# A helical minibinder against an IrrE N-terminal-like domain-containing protein

The starting design is a 90-residue minibinder that rests its first and fourth helices against an IrrE N-terminal-like domain-containing protein from unclassified Deltaproteobacteria. All structures and binding outcomes here are computational estimates, and none has been measured.

Target sequence: MRMILPPLKERRLVDRYLASFFRDYRPSAFKKAISSLSRFYHLKMPKVEWFEYLDWGKTAGKTYENGQIYLVHPENWKRGRKYNSERSWINTAYHEIGHYVFWADAESKADKFAFRMVRGLNNHK

Starting design: QSVLEMLDNAFEDMVEEKFDNPNFNAKDAKKYYKLMRKIVLNDKKLSFKQKIKILREIKKYHKLILKAKSSEFALLGLDFVEAVEKIIAQ

A model of the two together, with the target as the first chain:
């Protein structure tokens, strides 16, 4: 099945909302990002739970078969991780959303989604 | 099409091929290296110094992609584009 993504304009908005949530912790910014993706893929809003850490600090997110997404909260990400950048957190969020959108256990498919979501974001045109 | 956009597109094509080919190796990557080198050398706006620096970044990120796990591809792609963009801005 071919992985279809939102157009660049929409992906820029999603990325900005995730960055805004990372910086300000405003729940509405995260909700706007996820809502945009859920609408594009015709999916119900996933339930997202926020954690201080997951799997002894070894992972930053998990997505379950029931559509529940667990993520390390940005506040805790900044405090407790060696590679604690905003970009790495956003990429983790895309990875977990990829599991949700494509109902895929395959890590490579979630990684491909994350990769494609960020392509062209640095293009000034 | 800007030089940055062309390099980003070529990098994307390389990574997509690696996603689809578990045996992707340096020989497979070489066509993308040649394409990116041609893009840089044919550009009329870049200085000689900028071209040399960008070619070094292209070589670096080809090596990184060959060694990387798929979980690292999104970050490496953004890091590549950022590195090239900084050189263009010089």
């Amino acid at each position: 099945m071919r992985m279809i993504l939102p157009p660049l304009k929409e992906r820029r908005l999603v990325d900005r909302y995730l960055a805004s949530f990372f910086r300000d912790y405003r729940p509405s910014a995260f909700k706007k990002a996820i809502s945009s993706l859920s609408r594009f893929y015709h999916l119900k809003m996933p339930k997202v739970e926020w954690f201080e850490y997951l799997d002894w600090g070894k992972t930053a997110g998990k997505t379950y078969e029931n559509g529940q997404i667990y993520l390390v909260h940005p506040e805790n990400w900044k405090r407790g991780r060696k590679y604690n950048s905003e970009r790495s957190w956003i990429n983790t969020a895309y990875h977990e959303i990829g599991h949700y959108v494509f109902w895929a256990d395959a890590e490579s498919k979630a990684d491909k989604f994350a990769f494609r979501m960020v392509r062209g974001l640095n293009n000034h045109k | 099409q800007s030089v940055l956009e062309m390099l980003d597109n070529a990098f994307e094509d390389m990574v997509e091929e690696k996603f689809d080919n578990p045996n992707f190796n340096a020989k497979d990557a070489k066509k993308y290296y040649k394409l990116m080198r041609k893009i840089v050398l044919n550009d009329k706006k870049l200085s000689f110094k900028q071209k040399i620096k960008i070619l070094r970044e292209i070589k670096k990120y080809h090596k990184l992609i060959l060694k990387a796990k798929s979980s690292e591809f999104a970050l490496l792609g953004l890091d590549f584009v950022e590195a090239v963009e900084k050189i263009i801005a010089q």

On binder helix 1, Glu12, Val15 and Phe19 gather around target Phe115, while Asp8, Glu16 and Asp20 form salt bridges with target Arg119, Arg116 and Lys112, respectively. On helix 4, Ser70 and Ser71 hydrogen-bond to target Asp111, Ala74 lies against target Ala114 and Phe115, and Leu78 meets target Arg87 and Val118. Binder Glu5, Val81 and Glu85 reach the target's C-terminal loop.

Each variant is compared with its parent, the best design up to that point.

## 1. Gly77Ser

The binder is changed by Gly77Ser, at a helix 4 position with no stable target contact. What follows for predicted binding is severe impairment. The variant cannot be placed reliably on the target. Serine adds bulk and a hydroxyl, but the contacts do not explain why that is costly in this sequence.

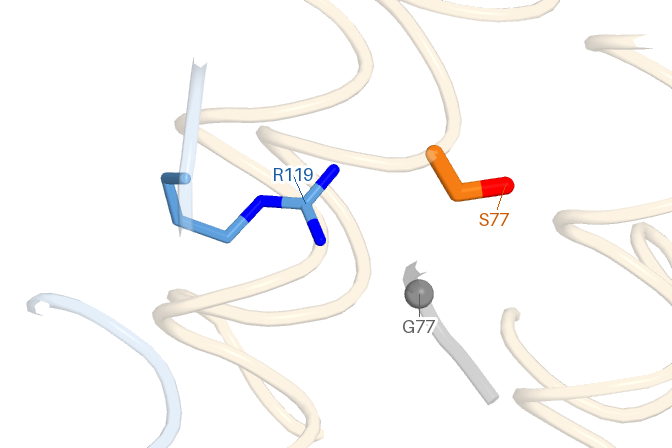
Gly77Ser overlaid on the parent's pose near target Arg119, with the old residue gray, the new one orange and the target blue. Here and below, any dashes link polar atoms that lie close in one sampled model; the description keeps to bonds found in a majority of the models.

## 2. Phe19His

Phe19His replaces the helix 1 ring that lies against target Asp111, Lys112 and Phe115. Once it is in the sequence, predicted affinity is far lower. No dependable binding arrangement emerges. The smaller, more polar imidazole probably makes a poorer partner for the target's phenyl ring and the aliphatic stem of its lysine.

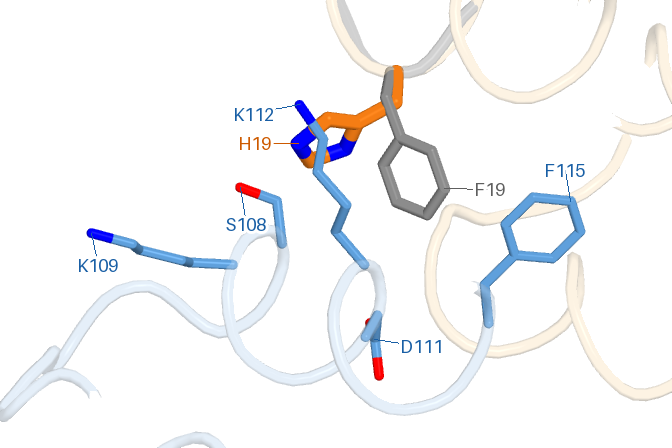
Phe19His on the parent's pose, beside target Asp111, Lys112 and Phe115.

## 3. Glu5Asn

Binder Glu5, early in helix 1, rests against target Asn123. Against the parent, the Glu5Asn variant roughly ties on predicted affinity and is not kept. The asparagine only grazes target Asn123, and binder Glu85 loses its hydrogen bond to target His124. These peripheral contacts appear to contribute little.

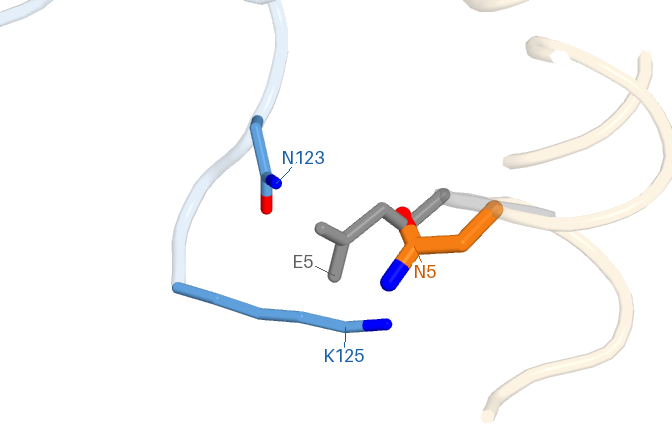
Glu5Asn beside target Asn123 and Lys125.

## 4. Glu12Tyr and Phe73Ile

Glu12Tyr alters a helix 1 residue lying against target Phe115 and Arg119, and Phe73Ile a helix 4 residue that just brushes Phe115. What follows for modelled binding is a large impairment. The complex is too uncertain to assign contacts. Losing an acid near arginine or losing aromatic packing could each be responsible.

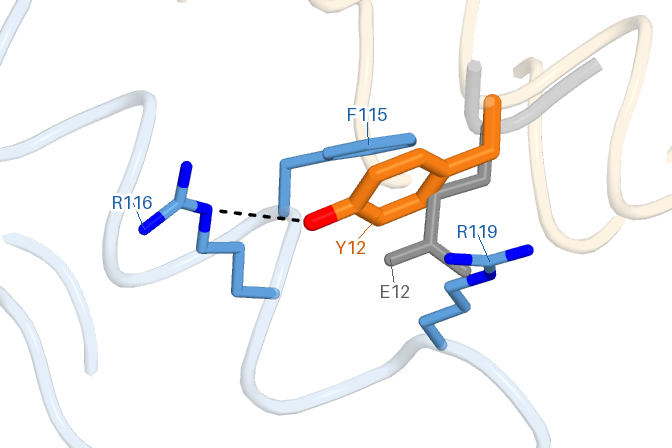
Glu12Tyr with target Phe115, Arg116 and Arg119.

## 5. Glu16Thr and Phe19Asn

On binder helix 1, Glu16 pairs with target Arg116, and Phe19 covers target Asp111, Lys112 and Phe115. Once Glu16Thr and Phe19Asn are in the sequence, affinity is expected to be far lower. The binder finds no clear placement. A salt bridge and a nonpolar surface disappear together, so their costs cannot be separated.

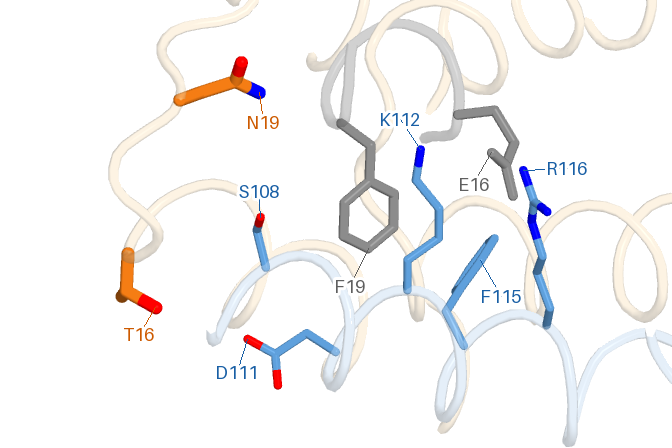
Glu16Thr and Phe19Asn on the parent's pose, near target Lys112, Phe115 and Arg116.

## 6. Val15Thr and Phe19Gln

Binder Val15 and Phe19, a helical turn apart, both touch target Phe115. Against the parent, the variant with Val15Thr and Phe19Gln loses heavily on predicted affinity. Its position on the target is unresolved. Both changes put polar groups beside the target's ring, where they would probably shed water without gaining hydrogen bonds.

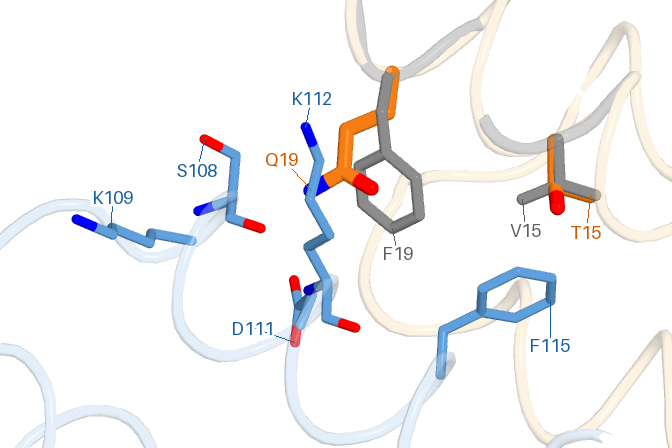
Val15Thr and Phe19Gln on the parent's pose, near target Asp111, Lys112 and Phe115.

## 7. Glu12Leu

The binder is changed by Glu12Leu, where helix 1 meets target Phe115 and Arg119. The predicted consequence is severe impairment, with no reliable bound structure. Leucine might suit the ring, but it cannot complement arginine's charge, which suggests that the carboxylate matters here.

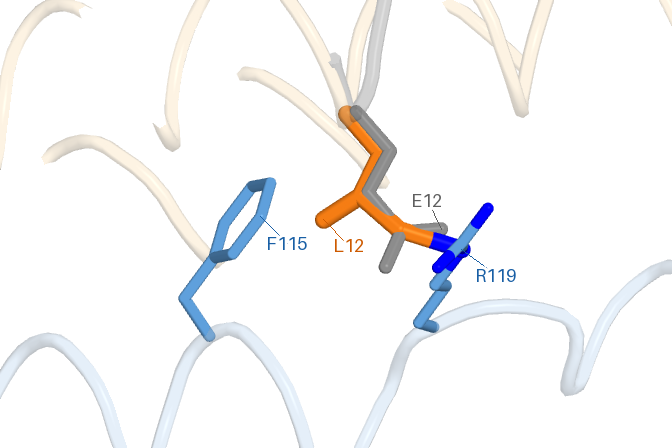
Glu12Leu beside target Phe115 and Arg119.

## 8. Gln1Glu

Gln1, at the binder's N-terminus, makes no lasting target contact. Once Gln1Glu is in the sequence, predicted affinity is essentially unchanged, and the parent stays. The glutamate also remains free of the target. Binder Glu5 gains contact with target Lys125, and binder Leu75 with target Ser88, without apparent benefit.

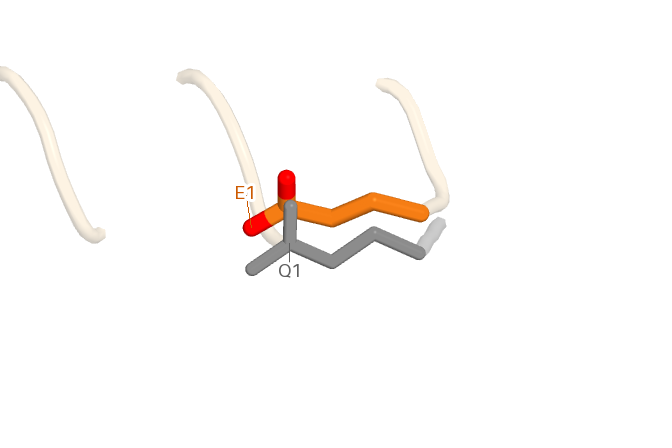
Gln1Glu, with no target residue close enough to draw.

## 9. Leu78Asp

Binder Leu78 extends from helix 4 to target Arg87 and Val118. Against the parent, the Leu78Asp variant loses by a wide margin on computed affinity. No well-defined complex results. Although an arginine is nearby, the short, charged aspartate probably cannot replace leucine's hydrophobic contact with the valine.

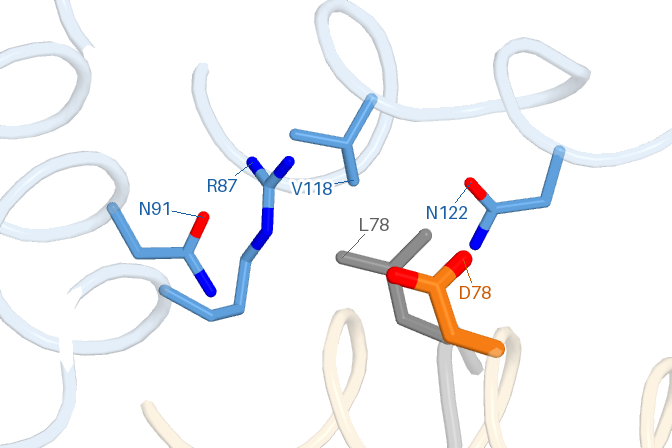
Leu78Asp among target Arg87, Asn91, Val118 and Asn122.

## 10. Phe19Gly and Leu75Gln

Phe19Gly removes the binder ring facing target Asp111, Lys112 and Phe115, while Leu75Gln alters a helix 4 residue that skims target Arg87 and Asn91. What follows for predicted binding is a large impairment. The binder's placement becomes uncertain. Glycine would leave a gap and could loosen helix 1, though the glutamine may also contribute.

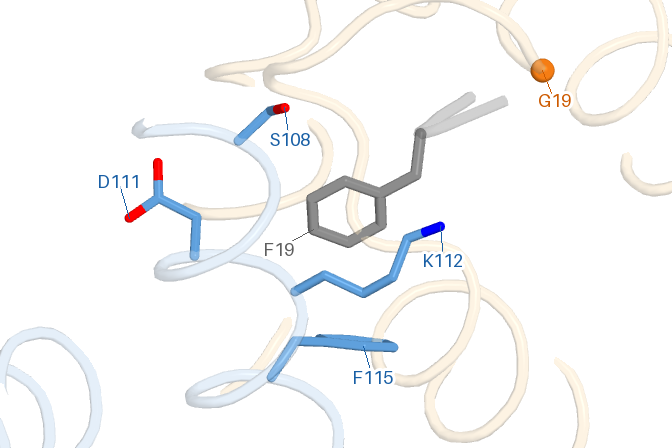
Phe19Gly on the parent's pose, near target Asp111, Lys112 and Phe115.

## 11. Asp20Trp

Binder Asp20, on helix 1, forms a salt bridge with target Lys112. Once Asp20Trp is in the sequence, predicted affinity is lower. Tryptophan finds no steady partner, and a new backbone hydrogen bond between binder Asp8 and target Arg119 does not compensate. The lost charge pair is the likely cause.

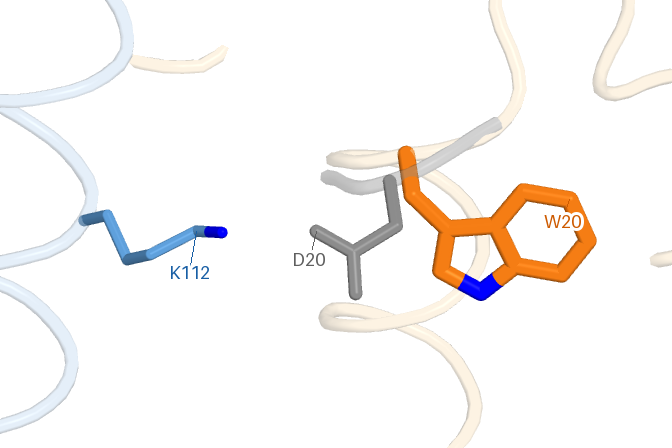
Asp20Trp beside target Lys112.

## 12. Phe73Ala

Binder Phe73, on helix 4, has only glancing contact with target Phe115. Against the parent, the Phe73Ala variant loses heavily on predicted affinity. It cannot be positioned with confidence. So slight a contact does not explain the loss; the ring may instead brace the binder's own helices.

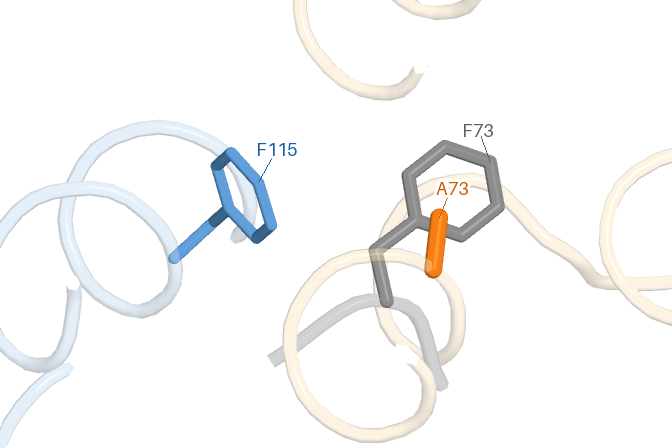
Phe73Ala on the parent's pose, beside target Phe115.

## 13. Asp8Tyr

The binder is changed by Asp8Tyr, at a helix 1 acid paired with target Arg119. What follows for modelled binding is impairment, and the bound arrangement is uncertain. A bulky, neutral ring probably suits this polar, positively charged loop less well than a small carboxylate.

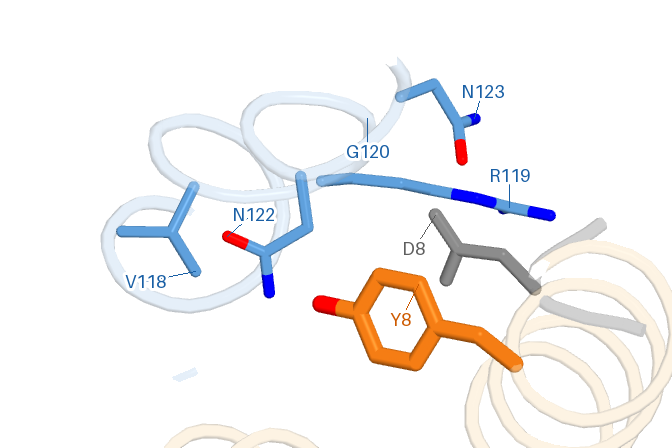
Asp8Tyr near target Arg119, Asn122 and Asn123.

## 14. Phe19Trp

Phe19Trp enlarges the binder ring set against target Asp111, Lys112 and Phe115. Once it is in place, expected affinity is far lower. No trustworthy complex is obtained. Taken with the histidine variant, this suggests that aromatic character is insufficient and that phenylalanine's size and shape matter.

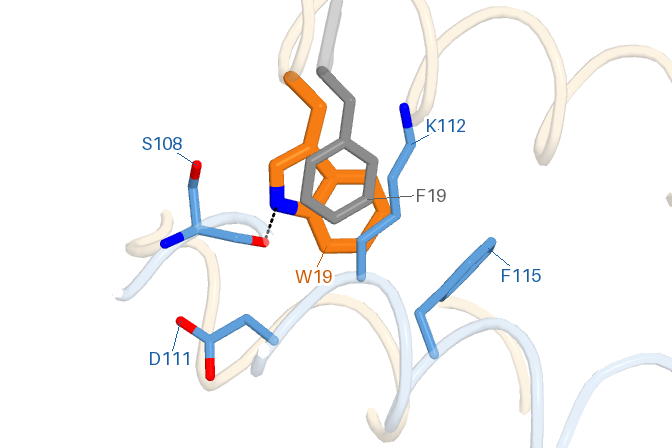
Phe19Trp with target Ser108, Asp111, Lys112 and Phe115.

## 15. Phe19Met and Ser70Met

Binder Phe19 touches target Asp111, Lys112 and Phe115, and binder Ser70 hydrogen-bonds to the same aspartate from helix 4. Against the parent, the variant with Phe19Met and Ser70Met loses greatly on predicted affinity. Its contacts cannot be assigned. Methionine supplies neither a flat ring nor a hydroxyl, and either absence could matter.

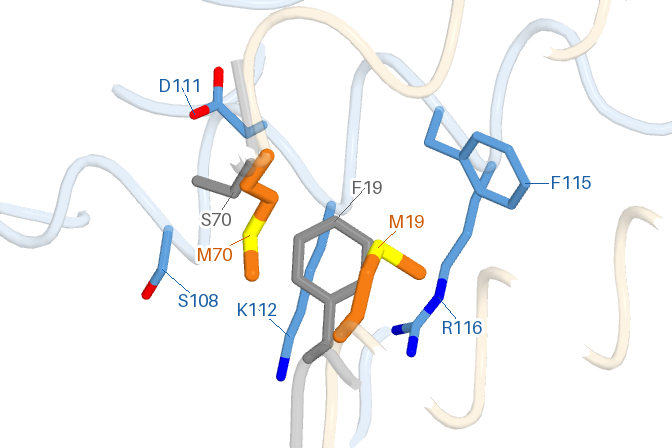
Phe19Met and Ser70Met near target Asp111, Lys112 and Phe115.

## 16. Asn9Asp

The binder is changed by Asn9Asp, at a helix 1 position without a persistent target contact. What follows for predicted binding is enhancement, and this variant becomes the parent. Aspartate has no steady partner either, so direct contacts do not explain the gain. Longer-range attraction to the target's basic surface is one possibility.

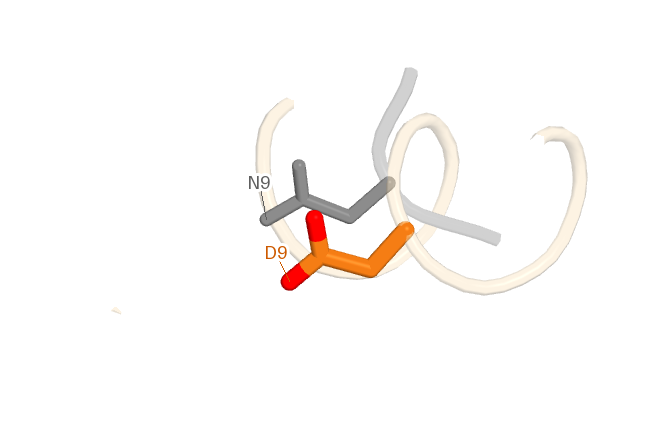
Asn9Asp, with no target residue near enough to show.

## 17. Glu5Gln and Gly77Ser

In the new parent, neither binder Glu5 nor Gly77 holds a steady target contact. Once Glu5Gln and Gly77Ser are in the sequence, predicted affinity is lower, and the pair is dropped.

Binder Gln5 hydrogen-bonds to target Asn123, and binder Ser77 meets target Phe115. Binder Asp13 and Glu16 gain salt bridges to target Arg119, and binder Leu75 reaches target Ser88, while the backbone hydrogen bond between binder Leu78 and target Asn122 disappears. These mostly added contacts do not account for the decline.

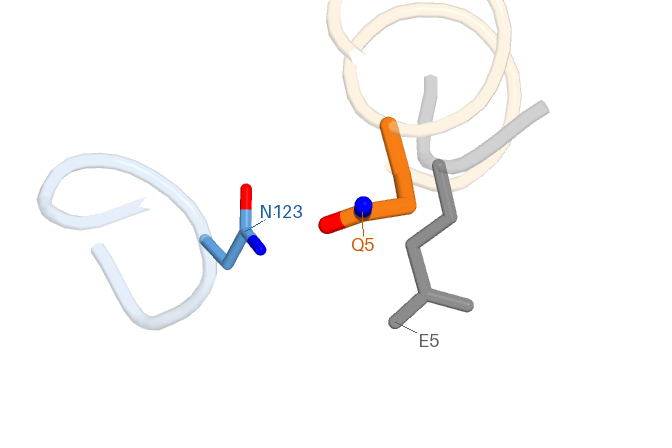
Glu5Gln beside target Asn123.

## 18. Glu12Asp and Gly77Ser

In the parent, binder Glu12 lies against target Phe115 and Arg119 and now forms a salt bridge with the arginine; binder Gly77 has no stable partner. Against this parent, the variant with Glu12Asp and Gly77Ser wins on predicted affinity, and both changes are carried forward.

The shorter acid keeps the same contacts, and the serine settles against target Phe115. New salt bridges join binder Asp13 to target Arg119 and binder Glu16 to target Lys112. Binder Glu5 regains target Asn123, although binder Leu78 again loses its backbone hydrogen bond to target Asn122. Since Gly77Ser also occurs in two unfavorable variants, its effect may depend on its surroundings. Aspartate might leave it more room, but neither change is isolated in this parent.

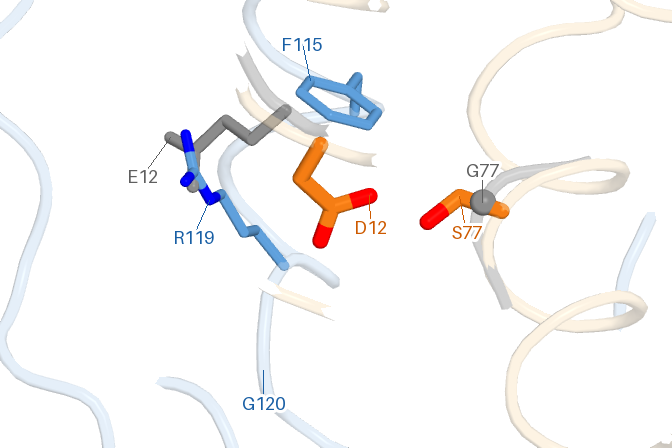
Glu12Asp and Gly77Ser with target Phe115, Arg119 and Gly120.

## 19. Val15Glu

The binder is changed by Val15Glu, where helix 1 presses on target Phe115. What follows for predicted binding is severe impairment, and the parent stands. The variant has no reliable placement. Burying a carboxylate against the ring is probably costly, even on a target rich in positive charge.

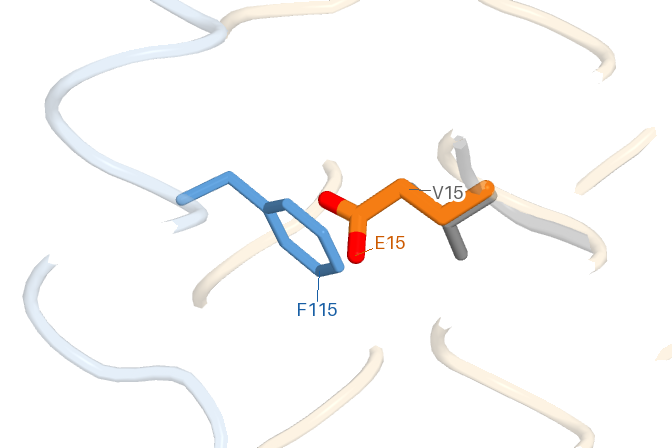
Val15Glu on the parent's pose, beside target Phe115.

## The resulting design

The best design is variant 18, which carries Asn9Asp, Glu12Asp and Gly77Ser. Its predicted binding is far better than that of the starting design, and its interface is modelled with confidence.

Final sequence: QSVLEMLDDAFDDMVEEKFDNPNFNAKDAKKYYKLMRKIVLNDKKLSFKQKIKILREIKKYHKLILKAKSSEFALLSLDFVEAVEKIIAQ

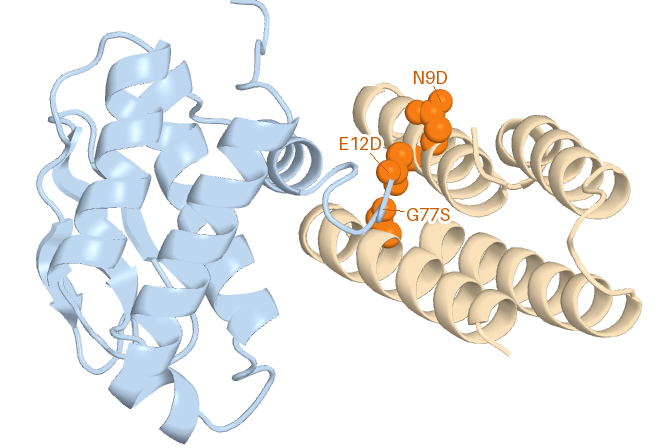
The whole final complex, with the target pale blue, the binder pale orange and the side chains that differ from the start as orange spheres.

## What the target asks of a binder

The predictions favor a closely fitted, largely nonpolar surface around target Phe115, formed by binder Val15, Phe19 and Ala74, with Leu78 alongside on target Val118. Every variant that replaces binder Phe19 fares far worse, including those with other rings. Binder Phe73 also appears worth keeping despite its slight contact, whereas serine at binder position 77 is favored only in the company of Asp9 and Asp12.

Around this center, the predictions favor acids. Binder Asp12, Asp13, Glu16 and Asp20 engage the basic row of target Lys112, Arg116 and Arg119, and binder Asp9 helps without steady contact. Binder Asp8 ends up hydrogen-bonded to target Asn123. Binder Ser70 and Ser71 retain their hydrogen bonds to target Asp111, although their individual worth is untested.

The changes to avoid, on these predictions, are adding charge at binder positions 15 or 78, resizing the ring at 19, and exchanging the acids at 8, 12 or 20 for hydrophobic or aromatic side chains. Negative charge is favored along the basic rim of the site, provided that the nonpolar center stays intact.